The target is an arthropod protein of the lipocalin / cytosolic fatty-acid binding family.

Target sequence: MGNAATPTVEITLEGDTYAMKTITAFKTTEIKFKLGEEFEETTADGRVVKSTVTLDGNKMTHSQVGDKEKKEKDSVLLREFTDTEMLMECKVDDIVSKRVYKRQD

Starting minibinder sequence: GSSSESLRARITRIIAHAKWTAASRTVVYRKRPRGEGEEEEEEEEEEELEEIEANFDGLDDQEVLARLLRL

In silico complex, binder last:
Amino acid sequence: MGNAATPTVEITLEGDTYAMKTITAFKTTEIKFKLGEEFEETTADGRVVKSTVTLDGNKMTHSQVGDKEKKEKDSVLLREFTDTEMLMECKVDDIVSKRVYKRQD
Amino acid sequence: GSSSESLRARITRIIAHAKWTAASRTVVYRKRPRGEGEEEEEEEEEEELEEIEANFDGLDDQEVLARLLRL
């Protein structure tokens, strides 16, 4: 693999349940959710957060609310889809990351 | 969900019918409090962004986010 395994995101829909699978050379991770319905997940950094994913047009917002009793931070993953690209933003406090994904096929 | 769901379902099928592969490196920025130290912002009123050296090849978005928490 050239510049390391190129991360890939696959989103599937079965009924009203989405599955978002992220594939790298290291691992494959998957979350399942229904739009607007809160669920718990453990983040890669170990927070147990309450998450909600919403879809407004082509903008998918994945909010992660940290445990206030533990003073854990909130985070947001924003994905905007066009016919050919997914614009990815991750936000925590005053830090933002940006990455562009291209649609394959 | 029924009526508005049909349009959203179509959009979602397009999204979920595709595989999205990273096509750029991940660029990381820190927003700075609005201040007077930055003359470069005069043009687009971009948030005052300071790029951080961060190159996390091969990491998925959740792992990138985990690294952001450590900055």
């Amino acid at each position: 693999m050239g510049n390391a395994a190129t991360p890939t995101v696959e989103i599937t829909l079965e009924g009203d349940t989405y599955a978002m699978k992220t594939i790298t050379a290291f691992k494959t991770t998957e979350i399942k959710f229904k739009l607007g319905e809160e669920f718990e997940e453990t983040t890669a950094d170990g927070r147990v957060v309450k998450s909600t994913v919403t879809l407004d047009g082509n903008k998918m917002t994945h909010s992660q609310v940290g445990d206030k009793e533990k003073k854990e931070k909130d985070s947001v993953l924003l994905r905007e889809f066009t016919d050919t690209e997914m614009l990815m933003e991750c936000k925590v406090d005053d830090i933002v990351s940006k990455r562009v994904y291209k649609r394959q096929d | 969900g029924s009526s508005s769901e049909s349009l959203r379902a179509r959009i979602t099928r397009i999204i979920a019918h595709a595989k999205w592969t990273a096509a750029s490196r991940t660029v990381v920025y820190r927003k700075r409090p609005r201040g007077e130290g930055e003359e470069e912002e005069e043009e687009e009123e971009e948030e005052e962004l300071e790029e951080i050296e961060a190159n996390f090849d091969g990491l998925d978005d959740q792992e990138v986010l985990a690294r952001l928490l450590r900055l």

Every structure and every effect on binding described here comes from computation rather than experiment.

The first mutant, Asp61Ile/Leu65Glu, leaves predicted binding about unchanged relative to its parent, the starting design. In the binder's second helix, Ile61 gives up salt bridges to target Arg79 and Arg99 and rests against Leu77 and Met88. Glu65 pairs with target Arg47 but lies near the like-charged Asp45. Gains and losses may cancel, and the parent is retained.

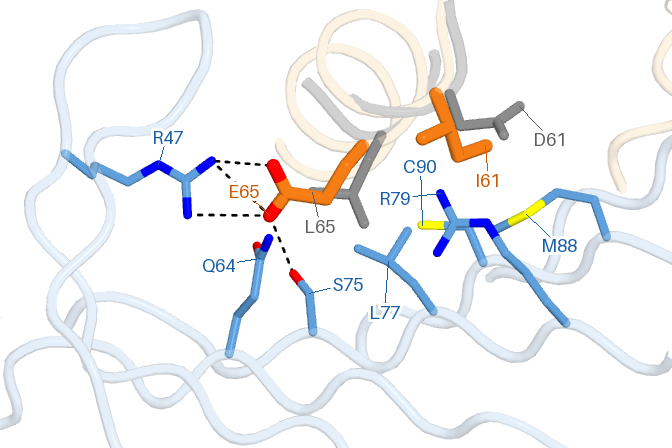
Leu65Glu and Asp61Ile, with old side chains in gray and new ones in orange, among blue target residues including Arg47, Leu77 and Arg79. Throughout, dashed lines are the polar contacts of just the one model drawn; the discussion ignores those that don't recur across predictions.

Judged against the parent, Thr21Ser/Leu69Ile confers no appreciable change in computed binding and is set aside. In the binder's first strand, Ser21 trades contact with target Thr6 for a hydrogen bond to Gln104. In its second helix, Ile69 keeps target Val92 while exchanging Asp45 and Lys73 for Arg47.

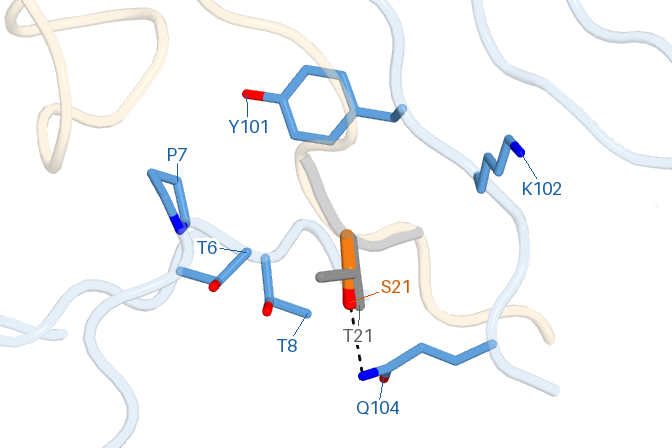
Thr21Ser beside target Thr6, Lys102 and Gln104.

If Lys19Arg/Asp60Ser is made, the binder is expected to bind about equally well, so the parent stands. Arg19 in the first strand conserves the positive charge and the salt bridge to target Glu10. The shorter loop residue Ser60 largely withdraws from target Thr22 and Thr24, apparently at little cost.

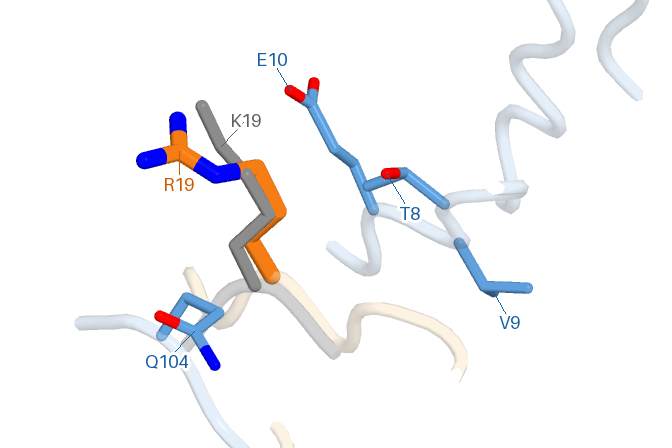
Lys19Arg beside target Thr8, Glu10 and Gln104.

In silico, Ala22Pro/Asp61Glu should scarcely alter affinity, and it is not kept. Lacking an amide hydrogen, Pro22 in the first strand loses the backbone hydrogen bond to target Pro7. Glu61 still hydrogen bonds to target Tyr101 but forfeits both salt bridges, a loss perhaps offset by new packing against Leu77 and Cys90.

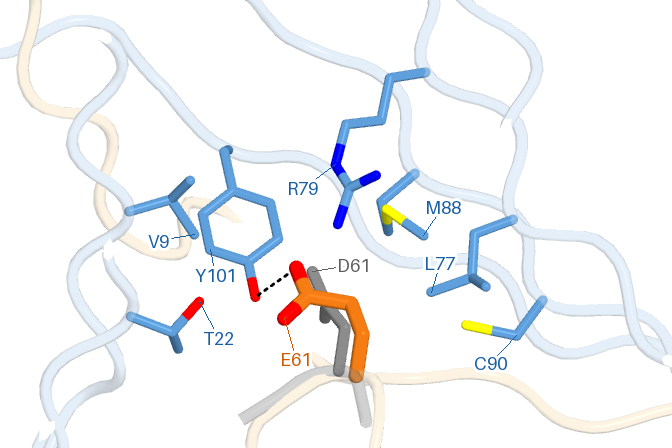
Asp61Glu among target Leu77, Arg79, Cys90 and Tyr101.

With Arg8Gln/Lys31Arg, modelled binding comes out about equal to that of the parent, which remains in place. Gln8 in the first helix only grazes target Leu55. In the second strand, Arg31 sheds the close approach to positively charged target Lys91 and the packing against Asp94, but preserves the backbone hydrogen bond to Asp94.

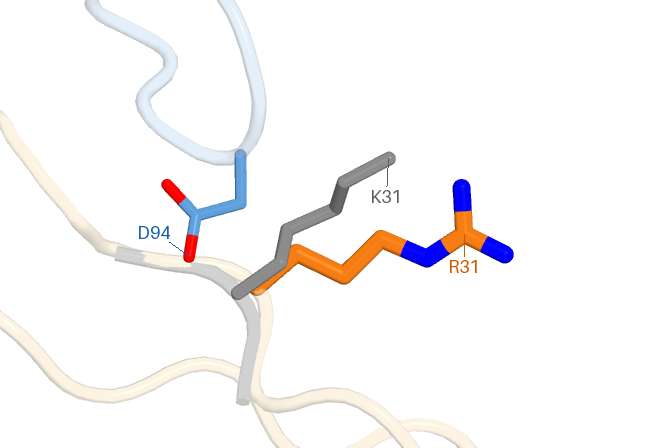
Lys31Arg beside target Asp94.

Relative to the parent, Arg8Lys/Leu65Phe is predicted to disfavor complex formation and is dropped. Binder residue 8 has no stable contact in either form, which points to position 65. Leucine there lies against target Ser75, Leu77 and Val92, whereas phenylalanine leaves the first two for Cys90, Lys91, Ile95 and Ser97. The ring may crowd its neighbors, since binder Leu68 and Leu71 also lose contacts.

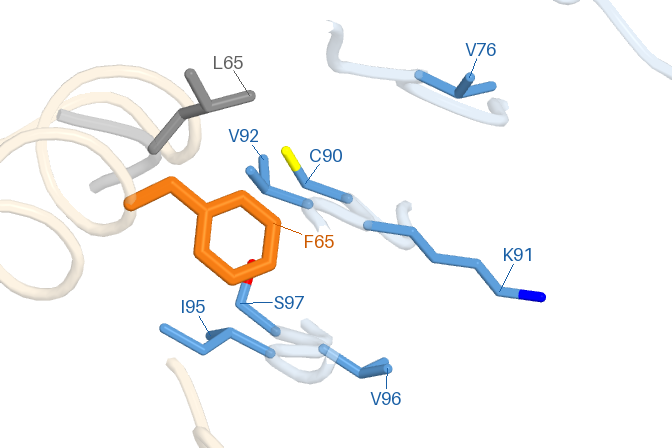
Leu65Phe against target Cys90, Val92, Ile95 and Ser97.

For Asp57Arg/Leu65Trp, predicted binding deteriorates, and the parent is kept. The binder's loop residue 57 makes no lasting contact before or after. Trp65 abandons target Ser75 and Leu77, and binder Asp61 loses its bridge to target Arg79, suggesting that the bulky indole disturbs the seating of the helix.

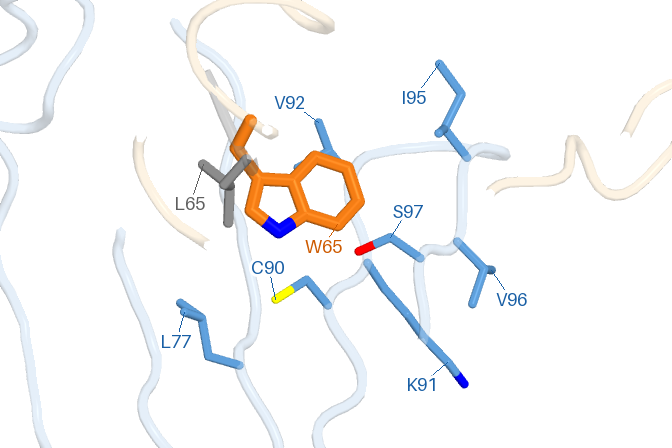
Leu65Trp near target Leu77, Cys90 and Val92.

Judged against the parent, Ala16Ser/Val28Ile/Asp60Glu/Ala66Pro confers diminished binding in the model and is discarded. Ser16 in the first helix loses target Thr12, Ile28 in the second strand gains target Ser97, and Glu60 keeps the aspartate's partners. Pro66 loses target Ala44 and may distort the second helix, where neighboring contacts also lapse, although no single substitution can be blamed.

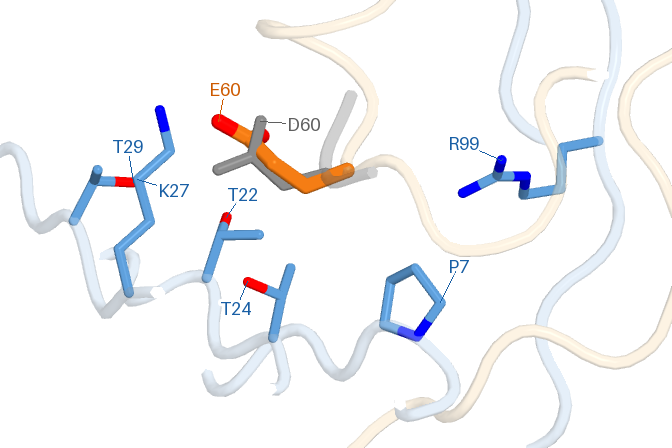
Asp60Glu near target Thr22, Thr24 and Arg99.

If Leu65Tyr/Leu68Tyr is made, the binder is predicted to bind worse, so both leucines stay. Tyr65, like the other aromatics, misses target Ser75 and Leu77. One helical turn along, Tyr68 retains target Ile95 but loses Cys90 and Ser97. This largely nonpolar surface appears to suit aliphatic side chains better than rings.

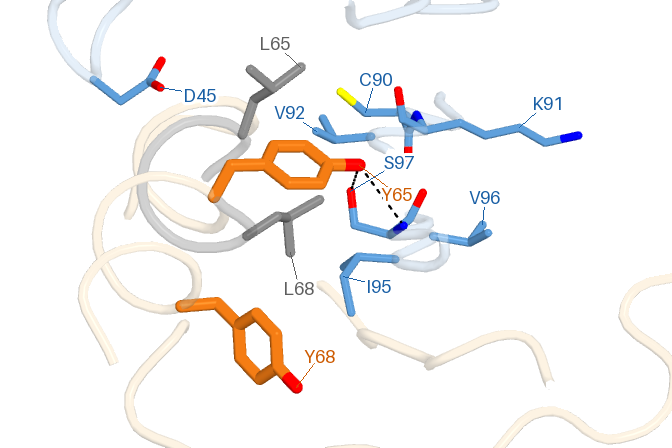
Leu65Tyr and Leu68Tyr near target Cys90, Val92 and Ile95.

In silico, Thr21Arg/Ala54Val should raise affinity, and this mutant becomes the parent. Arg21 keeps the contacts with target Thr6, Lys102 and Gln104 and adds a hydrogen bond to Gln104, which serine achieved only while losing Thr6. Loop residue 54 has no persistent target contact in either form, so the long, polar arginine is the likelier contributor, though it is not tested alone.

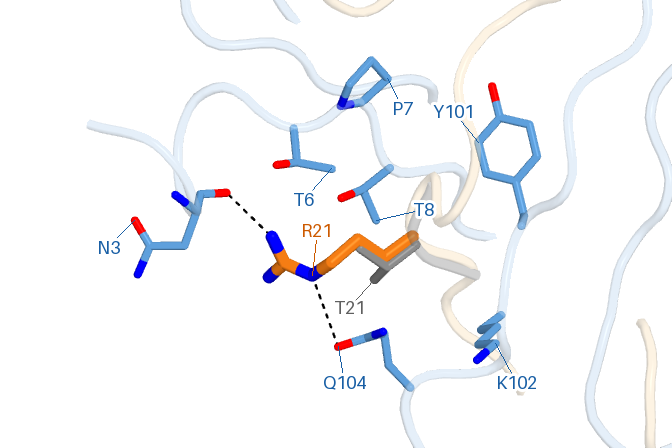
Thr21Arg beside target Thr6, Lys102 and Gln104.

With Trp20Ala/Arg30Lys, computed binding comes out weaker than for the new parent, and neither substitution is kept. Trp20 in the first strand spans target Val9, Phe81, Glu85, Met86, Tyr101 and Arg103. Alanine preserves the backbone hydrogen bond to Val9 but packs only against Tyr101, probably leaving a hydrophobic hollow unfilled. Lys30 in the second strand also loses contact with target Asp94.

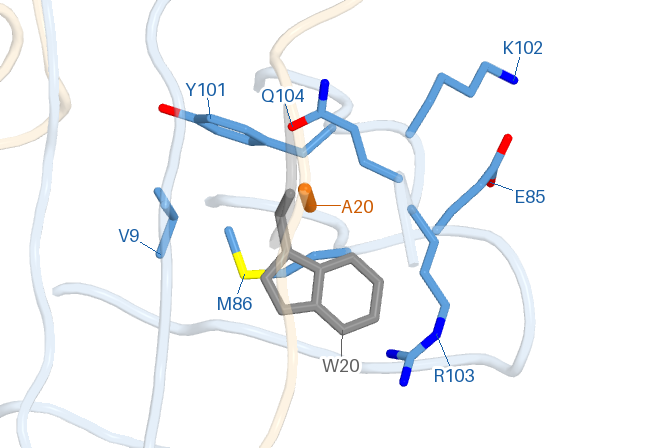
Trp20Ala among target Val9, Met86, Tyr101 and Arg103.

Relative to the parent, Ala22His/Lys31Gln seems in the model to disfavor complex formation and is rejected. His22 keeps the alanine's contacts with target Pro7 and Tyr101 and adds a hydrogen bond to Arg99. Gln31 loses packing against target Asp94 but holds the backbone bond. These contacts do not readily explain the decline.

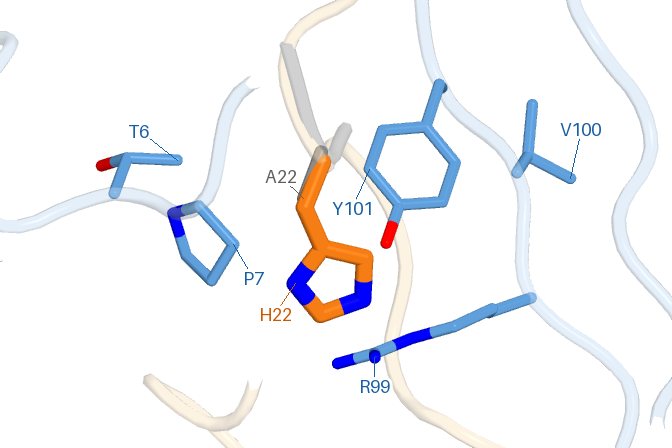
Ala22His beside target Pro7, Arg99 and Tyr101.

For Lys19Arg/Ala22Asn, predicted binding persists essentially unchanged, and the parent stands. Here Arg19 touches target Thr8 but lacks the salt bridge to Glu10. Asn22 reaches target Arg99 and hydrogen bonds to the backbone of Val100, which may compensate.

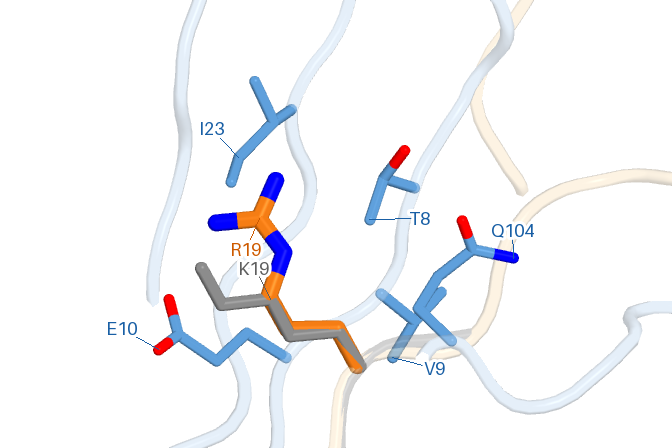
Lys19Arg near target Thr8, Val9, Glu10 and Gln104.

Judged against the parent, Asp60Ser/Leu65Val confers improved predicted binding, and both substitutions are carried forward. Ser60 keeps target Thr22 and releases Thr24. Val65 trades target Ser75 and Val92 for Cys90 and, unlike the aromatics, stays on Leu77. Because Asp60Ser appeared earlier in a neutral mutant, the compact valine is the more plausible cause. However, binder His17 also gains contacts with target Ile11, Thr12 and Leu13, so the benefit need not be local.

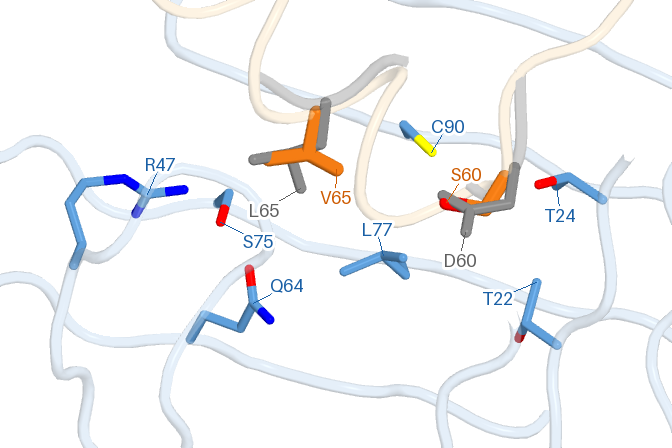
Leu65Val and Asp60Ser near target Thr22, Leu77 and Cys90.

If Arg30Asn/Leu68Val is made, the binder is expected to bind worse, and the parent is retained. Asn30 only brushes target Ile95, on which the arginine rests. Val68 holds target Val92 and Ile95 but seems too short to reach Cys90 and Ser97. Either loss of packing could account for the result.

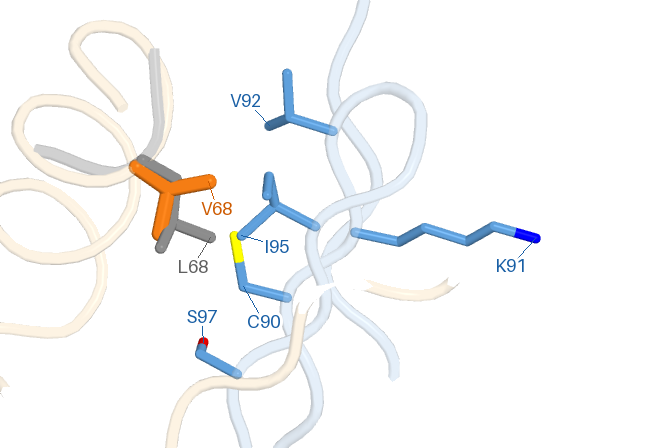
Leu68Val near target Cys90, Val92, Ile95 and Ser97.

In silico, Ala16Met/Ala22His should lower affinity, and it is not adopted. Met16 gains packing against target Leu13, and His22 again hydrogen bonds to target Arg99, while binder His17 loses its bond to the target's Leu13 backbone. Both His22 mutants thus fare worse despite added contacts, hinting that the ring fits poorly here.

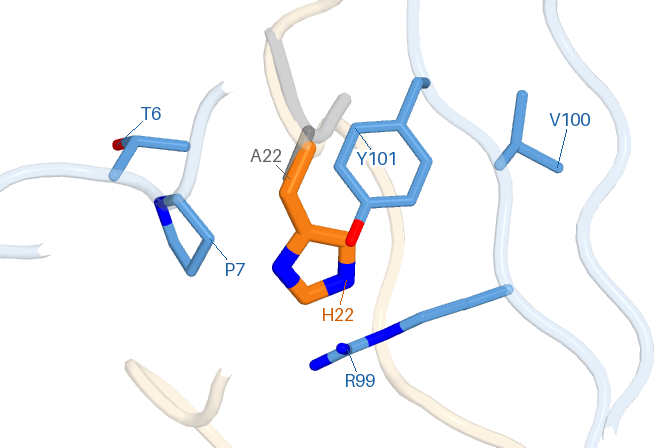
Ala22His near target Pro7, Arg99, Val100 and Tyr101.

With Ile15Ser/His17Ser/Val27Arg/Leu69Arg, modelled binding comes out stronger than for the parent, and all four substitutions are kept. Arg69 forms a salt bridge with target Asp45 and still packs against Val92, although it lies near the like-charged Arg47. Arg27 preserves the second strand's backbone bond to target Lys98, and binder Arg30 gains a salt bridge to target Asp94. By contrast, Ser15 in the first helix retains only target Phe81, and Ser17 in the following loop surrenders the histidine's firm contacts. The new charge pairs may outweigh these losses, but the contributions cannot be separated.

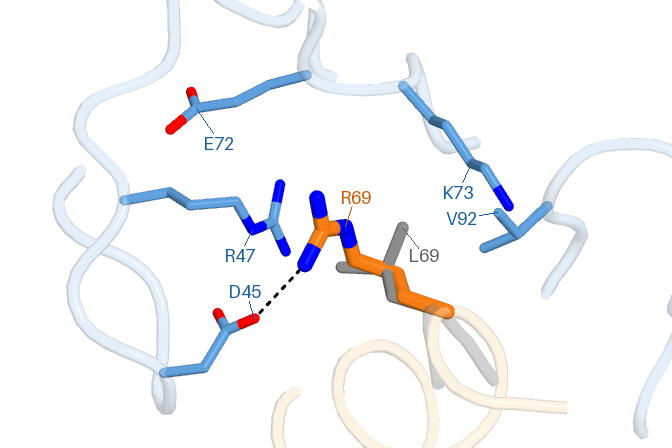
Leu69Arg among target Asp45, Arg47, Lys73 and Val92.

This mutant is the best design overall and is predicted to bind far better than the starting one. It carries Ile15Ser/His17Ser/Thr21Arg/Val27Arg/Ala54Val/Asp60Ser/Leu65Val/Leu69Arg.

Final sequence: GSSSESLRARITRISASAKWRAASRTRVYRKRPRGEGEEEEEEEEEEELEEIEVNFDGLSDQEVVARLRRL

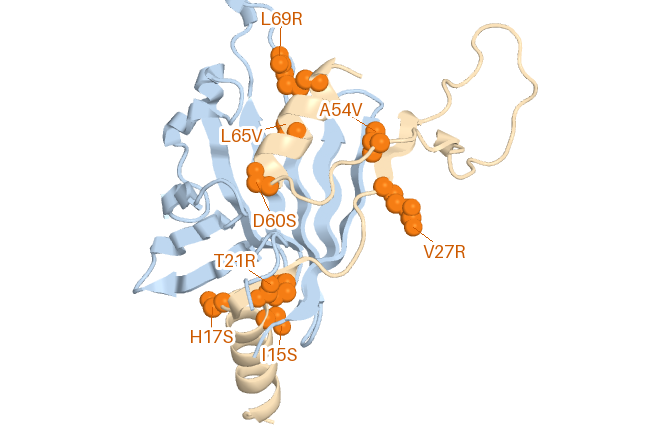
The final complex, with the target in pale blue, the binder in pale orange and the substituted side chains as orange spheres.

The predictions favor a binder whose two strands pair with the target's backbone, the first along Pro7 to Ile11 and Lys102 to Gln104, the second along Asp94 to Lys98. Side-chain preferences are inferences, since every mutant combines substitutions. On the binder's strands, the favored pattern is a large aromatic at 20 against target Val9, Phe81 and Met86, a long hydrogen-bond donor at 21, a small residue at 22, and arginine at 30 beside target Asp94 and Ile95.

On the binder's second helix, the predictions favor a compact aliphatic residue at 65 against target Leu77 and Cys90, leucine at 68, and arginine at 69 near target Asp45. Binder Asp61 complements target Arg79 and Arg99, although its replacement appears tolerable. They argue against aromatics at binder position 65, tyrosine or valine at 68, histidine at 22, truncation of Trp20 and, more tentatively, proline within the second helix.